The target is a bacterial TlpA family protein disulfide reductase.

Target sequence: MSLWQGFRSSLMAKRLFLLVSFCLACQLMAKPAPQFQGETLDGKRVSLKQSLRPGRSLILCFWASWCTPCLQELKEVSSRLKSDPTLPLDMLAINVDTSETASDVGPTLKLYGFDFPVVMDQKHTIFSKYQGAKSLPFSALISPTGEISKTFSGFDEQMFEEVKKHLTPNT

Starting nanobody, numbered sequentially along the chain: EVQLVESGGGLVQAGGSLGLSCSASGLDLDSSADGWYRQAPGKQREFVARIASYDGTKYADTVKGRFTISRDNAKNTVYLQMNSLKPEDTAVYYCSSFDLELRLYWGQGTLVTVSS

Predicted complex (target, then binder):
Amino acid sequence: MSLWQGFRSSLMAKRLFLLVSFCLACQLMAKPAPQFQGETLDGKRVSLKQSLRPGRSLILCFWASWCTPCLQELKEVSSRLKSDPTLPLDMLAINVDTSETASDVGPTLKLYGFDFPVVMDQKHTIFSKYQGAKSLPFSALISPTGEISKTFSGFDEQMFEEVKKHLTPNT
Amino acid sequence: EVQLVESGGGLVQAGGSLGLSCSASGLDLDSSADGWYRQAPGKQREFVARIASYDGTKYADTVKGRFTISRDNAKNTVYLQMNSLKPEDTAVYYCSSFDLELRLYWGQGTLVTVSS
């Protein structure tokens, strides 16, 4: 390789290495998930920290009893978890019904046979902490170490395939 | 802009029937639960009926068996059929619905007067 080509190749390799390192660092700088405490429908206290199990991701699903596309998403996520119990993924639903509709939450869970944990967020103090959480349905995939890996806005039939891409490999 | 517009109110004799409708623009009624509320003179607004998109209806005990809520998704309209009307049913009737951004909307109301 000529001295002139060697100089250009070395400088371009350093610039490419710096760009790749910068992009990789940006991809590795995940945002910590907002902390929260709340209560289940039956009054038990739950926190984000308590909901994270070692080596498992957590999907937070924000929903309301009146939200048809939310119910479709909850059914999809719950069904996929039941069909593959080896997935390193737990589910927590955050209910955002206010006083006008809160009495429908329990009956809705019973009607759909939903048995996943539900945290009540009538004042939207949890929902308001999540960046991008403006409309329903909204979901956040949280890594085993408590960082947001991905968020999902609106109903998306391909959501669970995208979730699987961000899970810790099951070895 | 979201608008909910009630119609069908008026004067009716006790024991009669009246149908209300609520047309929506800027909001899809089939993606949420839609409701009817009423406010009699000097009283607080009270729940009357609700229809959920997934399957079911709910009624206040005072109207159960006499009122029927329904929805026509193609017309983006919710209805309240009121039968066996009583003077105590006299009120301004409001429809309501949520958008997917968690905002609660109300119509302007339609007056129902039930004379004895």
């Amino acid at each position: 390789m000529s001295l002139w080509q060697g100089f250009r190749s070395s400088l371009m390799a350093k610039r490419l290495f710096l760009l790749v390192s910068f992009c990789l660092a940006c991809q590795l700088m995940a945002k910590p998930a907002p902390q929260f405490q709340g209560e289940t429908l039956d009054g038990k206290r739950v926190s984000l920290k308590q909901s994270l199990r070692p080596g498992r991701s957590l999907i937070l699903c924000f929903w309301a009893s009146w939200c048809t596309p939310c119910l479709q998403e909850l059914k999809e996520v719950s069904s996929r978890l039941k069909s593959d119990p080896t997935l390193p993924l737990d589910m927590l639903a955050i209910n955002v019904d206010t006083s006008e509709t809160a009495s429908d939450v329990g009956p809705t869970l019973k009607l759909y046979g939903f048995d996943f944990p539900v945290v009540m967020d009538q004042k939207h103090t949890i929902f308001s902490k999540y960046q991008g959480a403006k409309s329903l349905p909204f979901s956040a995939l949280i890594s085993p170490t408590g960082e947001i890996s991905k968020t999902f806005s609106g109903f998306d039939e391909q959501m669970f395939e995208e979730v699987k891409k961000h899970l810790t490999p099951n070895t | 802009e979201v608008q909910l517009v009630e119609s069908g109110g008026g004067l009716v004799q006790a024991g009669g029937s009246l149908g209300l409708s609520c047309s929506a623009s800027g909001l899809d009624l089939d993606s949420s639960a839609d409701g009817w509320y009423r406010q009699a003179p000097g009283k607080q607004r009270e729940f009357v009926a609700r229809i959920a998109s997934y399957d079911g209806t709910k009624y206040a005990d005072t109207v159960k068996g006499r009122f029927t809520i329904s929805r026509d998704n193609a017309k983006n309209t919710v209805y309240l059929q009121m039968n066996s009307l009583k003077p105590e049913d006299t009120a301004v009737y409001y429809c309501s619905s949520f958008d997917l951004e968690l905002r609660l909307y109300w119509g302007q109301g339609t007056l129902v007067t039930v004379s004895s």

All structures and outcomes here are computed predictions, not measurements.

## Trial 1: S32L

The binder's Ser32, in CDR1, only grazed the target's Trp66 and Thr68. Changing it to leucine brought a large decrease in predicted binding. The variant had no reliable pose, perhaps because there was little room for a larger side chain.

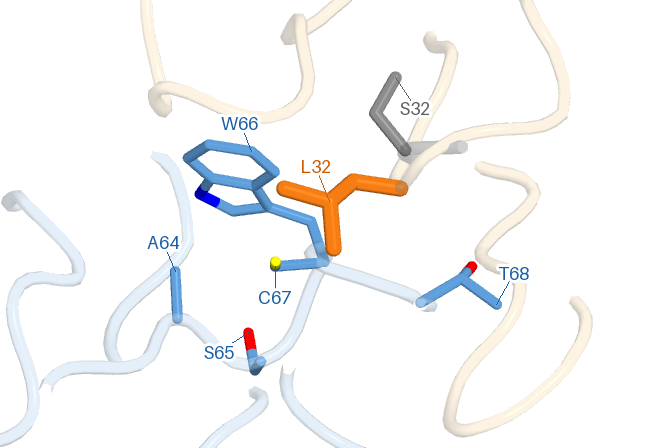
S32L overlaid on the earlier pose near Trp66 and Thr68, with the old side chain gray, the new one orange and target residues blue. Here and below, any dashes link polar atoms that lie close in one sampled model; some don't hold up in repeat predictions, and the text doesn't count them.

## Trial 2: Y54G+E101Q

The binder's Tyr54, in CDR2, rested against the target's Leu111 and Tyr112, while Glu101 in CDR3 touched Ser135. The pair was flagged for a predicted loss of affinity. Gln101 still reached Ser135, but Gly54 made no lasting contact. Losing the ring from a hydrophobic patch is a plausible cause, though the mutations were not tested separately.

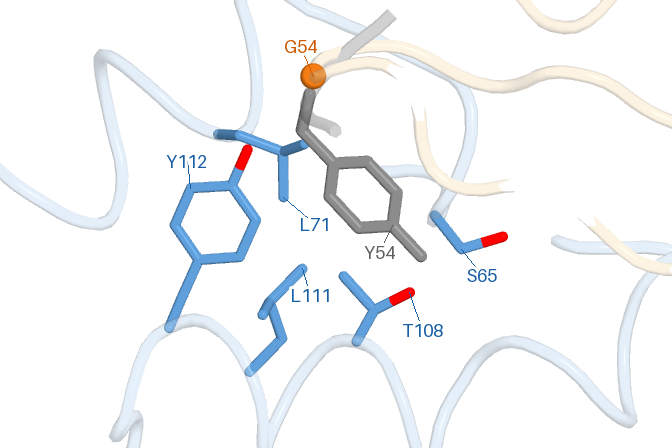
Y54G beside the target's Leu111 and Tyr112.

## Trial 3: S31G

The backbone of the binder's Ser31 hydrogen-bonded to that of the target's Thr68. With glycine there, predicted binding fell far below the running best, and no convincing pose emerged. Glycine can make the same backbone bond, so its flexibility may have unsettled CDR1.

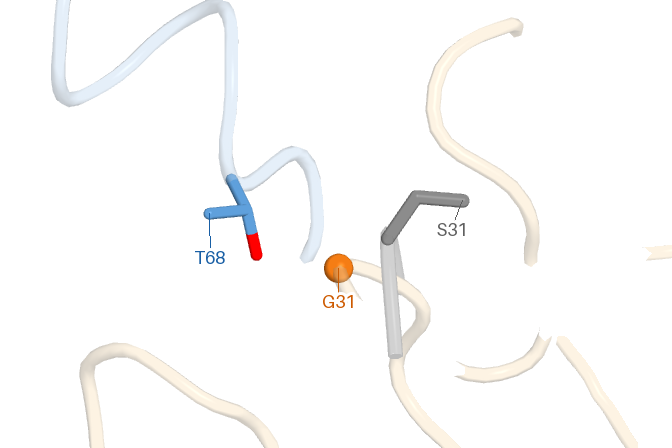
S31G overlaid on the earlier pose at the target's Thr68.

## Trial 4: S32Y+L102Y

Tyrosine replaced both the binder's lightly engaged Ser32 and its Leu102, which nestled among the target's Trp66, Val96, His124, Phe127 and Leu136. Computed binding decreased sharply, and the binder could not be placed with confidence. Either ring might have caused crowding, and Tyr102 would also bring a hydroxyl into a mostly hydrophobic pocket.

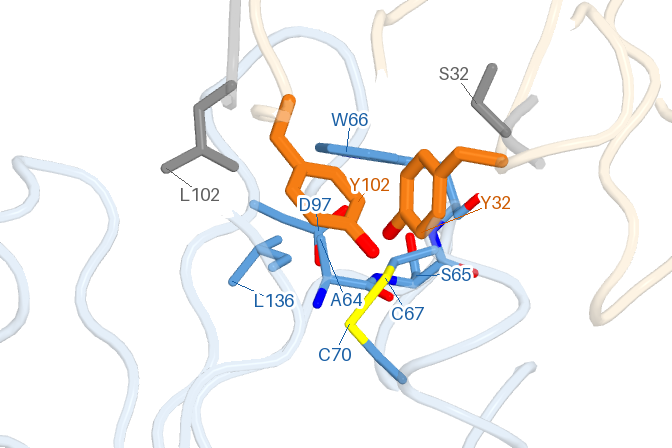
S32Y+L102Y overlaid on the earlier pose near the target's Trp66, Cys67 and Leu136.

## Trial 5: S32F

Phenylalanine alone replaced the binder's Ser32, at the edge of the target's Trp66 and Thr68. The prediction flagged a large loss of affinity, again without a dependable pose. Leucine, tyrosine and phenylalanine share bulk, which suggests that this position needs to stay small.

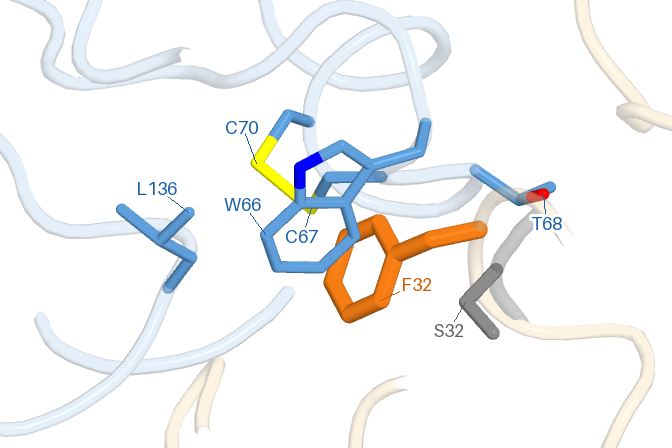
S32F overlaid on the earlier pose near the target's Trp66, Cys67 and Thr68.

## Trial 6: S53P

The binder's Ser53, in CDR2, lay against the target's Thr68 and hydrogen-bonded to it. Proline left modelled binding far down on the running best, with no settled pose. It lacks both a hydroxyl and a backbone NH, and it restricts the loop's shape, any of which could have mattered.

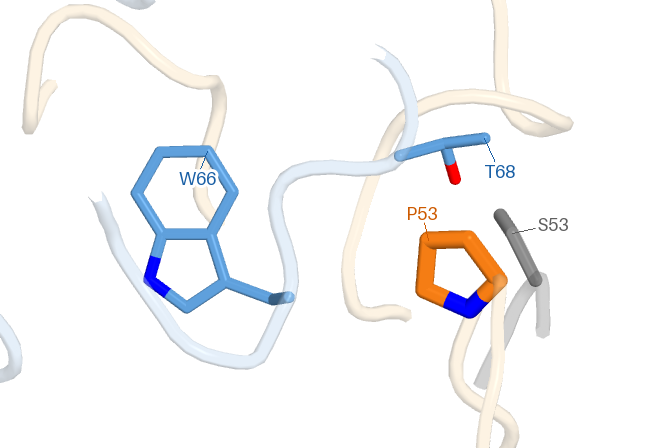
S53P overlaid on the earlier pose by the target's Trp66 and Thr68.

## Trial 7: D30N+L100T

The binder's Asp30 made a backbone hydrogen bond to the target's Thr68. Leu100, in CDR3, touched Pro69 and paired backbone to backbone with Leu136. The predicted change in binding was a steep decrease, and no trustworthy pose was found. Threonine may cover Pro69 less well than leucine, but the lost charge at position 30 could also have contributed.

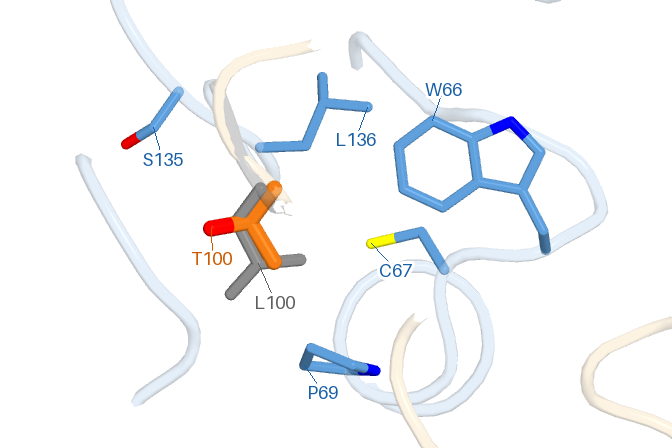
L100T near the target's Pro69 and Leu136.

## Trial 8: G56R

The binder's Gly56, in CDR2, had no consistent contact with the target. Arginine there registered as a predicted gain in affinity, and G56R became the running best.

Arg56 hydrogen-bonded to the target's Thr108 and the backbone of Ser65, and leaned on Thr108 and Leu111. Its long side chain and hydrogen-donating tip probably let it bridge a gap that glycine left empty.

Other contacts shifted too. The binder's Ala52 gained the target's Trp66, Phe98 gained Glu100, and Tyr54 traded Leu111 for Thr68. Asp30 lost its bond to Thr68, and Leu100 left Pro69.

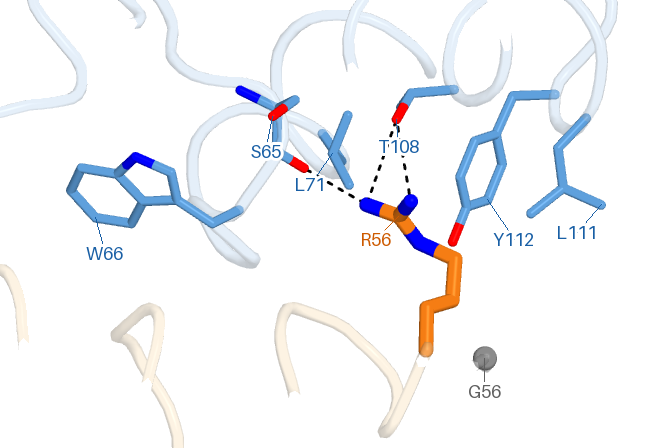
G56R among the target's Ser65, Thr108 and Leu111.

## Trial 9: A33L+F98L

The binder's Ala33 (CDR1) and Phe98 (CDR3) both sat against the target's Trp66, with Phe98 also reaching Glu100 and Thr101. With leucine at both, predicted binding was far below the running best. The binder took a different pose, with both leucines on the target's Thr68 and Leu98 also on Leu71. Changing two neighbors of Trp66 at once may have spoiled the fit around its ring.

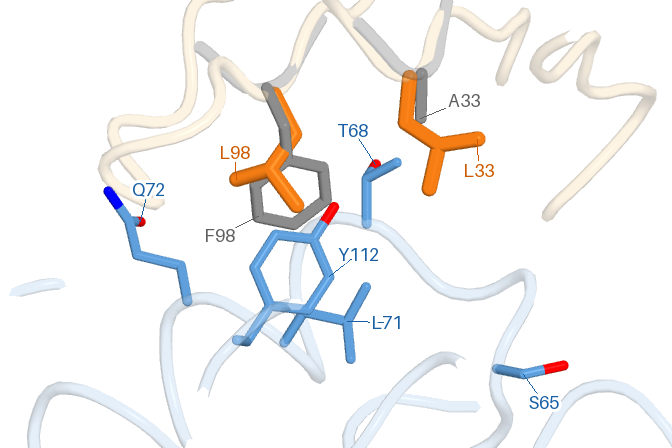
A33L+F98L near the target's Thr68 and Leu71, with the old binder overlaid on the new pose.

## Trial 10: F98L+D99A

Here the change to the binder's Phe98, which touched the target's Trp66, Glu100 and Thr101, was paired with one at Asp99, which only brushed Trp66. Predicted binding increased, and both mutations joined G56R in the running best.

Leu98 kept only Trp66, and Ala99 remained peripheral. The binder's framework Tyr37 gained a hydrogen bond to the target's Glu100, and Leu100 settled against Pro69 and Leu136, while Glu101 lost a contact with Lys134. A smaller side chain and one less charge may have let CDR3 seat better, though neither mutation can take the credit alone. Leu98's acceptance here also points to A33L as the likelier problem in the previous trial.

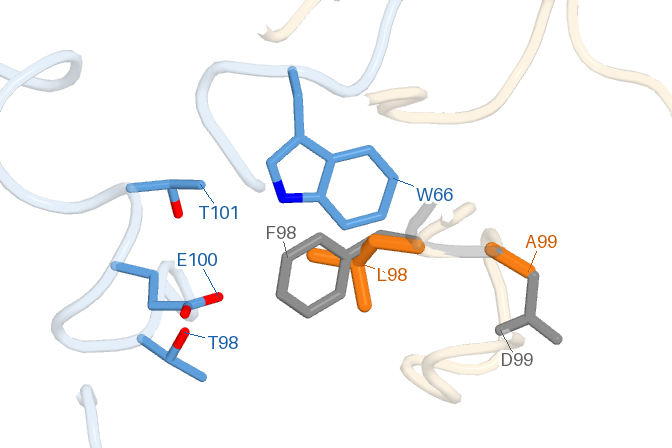
F98L+D99A near the target's Trp66, Glu100 and Thr101.

## Trial 11: A52T+S53P

The binder's Ala52 touched the target's Trp66. Ser53 now hydrogen-bonded to the backbones of Ser65 and Trp66 and lay against Trp66 and Thr68. The pair was marked as a predicted affinity loss. Both new residues touched Trp66, and the binder's Tyr54 gained a hydrogen bond to Tyr112, but Pro53 made neither of serine's bonds. As in trial 6, proline's inability to donate hydrogen bonds may have been costly.

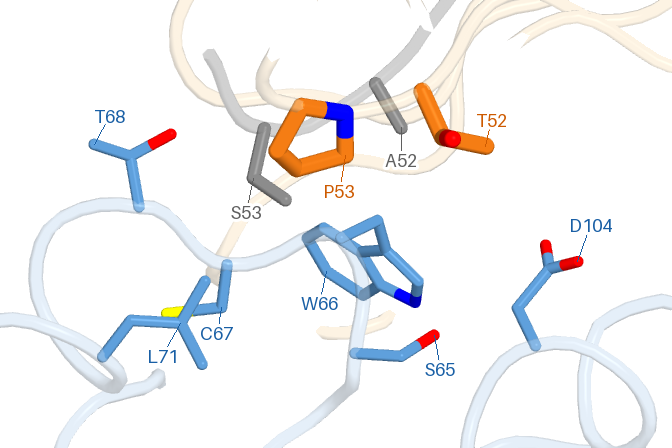
A52T+S53P beside the target's Ser65, Trp66 and Thr68.

## Trial 12: S31L+L102F

By now the binder's Ser31 only skimmed the target's Trp66, while Leu102 still occupied its pocket. Modelled binding dropped well below the running best. Leu31 reached the target's Pro69, and Phe102 kept all of leucine's partners. However, the binder's Leu100 lost Pro69, and Ser53 lost its backbone bond to Trp66. Added bulk at either site may have displaced these neighbors.

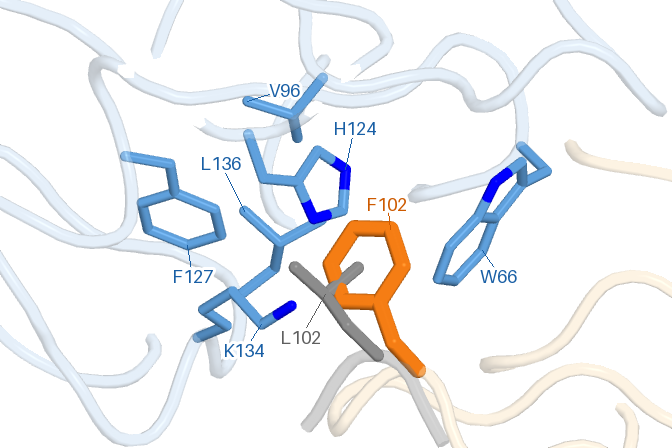
L102F among the target's Trp66, Val96, His124, Phe127 and Leu136.

## Trial 13: L102M

This mutation changed only the binder's Leu102, enclosed by the target's Trp66, Val96, His124, Phe127 and Leu136. The result was a large decrease in computed binding. Met102 picked up Lys134 but lost His124 and Phe127, and the binder's Arg56 lost its bond to Ser65. Methionine is also hydrophobic, so the pocket appears to select for leucine's shape.

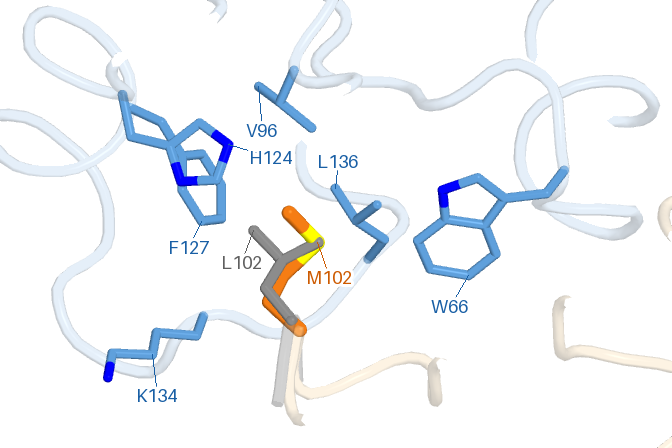
L102M with the target's Trp66, His124, Phe127 and Lys134.

## Trial 14: S53T+L102I

Two conservative swaps altered the binder's Ser53, bonded to the backbone of the target's Ser65 and Trp66, and the pocket residue Leu102. They were flagged for a large predicted drop in affinity.

Thr53 touched the target's Trp66, Thr68 and Leu71 but lost serine's hydrogen bonds. Ile102 and Ala52 both lost Trp66, and Tyr54 left Thr68 and Leu71. Both new side chains branch close to the backbone, which may be awkward in such close quarters.

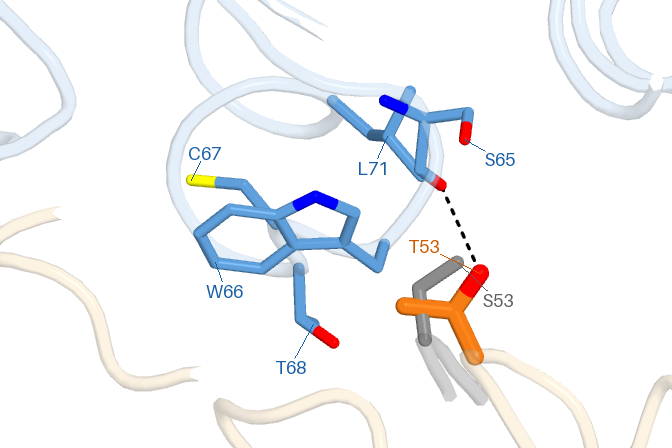
S53T beside the target's Ser65, Trp66, Thr68 and Leu71.

## Trial 15: R56P+L100H

The binder's Arg56 linked the target's Ser65, Thr108 and Leu111. Leu100 lay on Cys67, Pro69 and Leu136, with a backbone bond to the last. Predicted binding ended far below the running best, and no credible pose remained. Proline cannot reproduce arginine's reach or hydrogen bonds, and histidine is more polar than leucine, so both may have contributed.

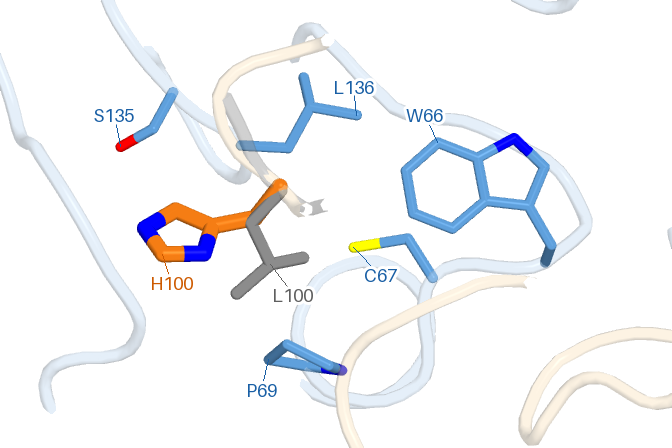
L100H overlaid on the earlier pose near the target's Cys67, Pro69 and Leu136.

## What the target wants

The best design overall was G56R+F98L+D99A. It was predicted to bind far better than the start, with moderate confidence in its interface.

Final sequence: EVQLVESGGGLVQAGGSLGLSCSASGLDLDSSADGWYRQAPGKQREFVARIASYDRTKYADTVKGRFTISRDNAKNTVYLQMNSLKPEDTAVYYCSSLALELRLYWGQGTLVTVSS

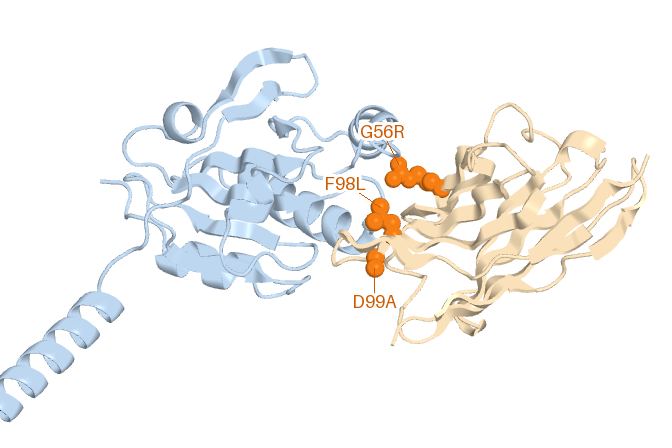
The final complex, with the target pale blue, the binder pale orange and the changed side chains as orange spheres.

The predictions favor a close fit around the target's Trp66, supplied by the binder's Ala33, Ala52, Ser53, Leu98 and Leu102. In CDR3, they favor leucine at 102 for the hydrophobic pocket, leucine at 100 against Cys67, Pro69 and Leu136, and Leu98 paired with Ala99.

In CDR2, they favor serine at 53 to bond with the target's backbone, a ring at 54 against Tyr112, and arginine at 56 to reach Ser65 and Thr108. The binder's Arg50 and Lys58 form salt bridges to the target's Asp104, and Tyr37 bonds to Glu100, though none of these was varied.

The predictions argue against bulk at binder positions 32 and probably 33, glycine at 31, proline at 53, and even similar hydrophobic substitutes for Leu102.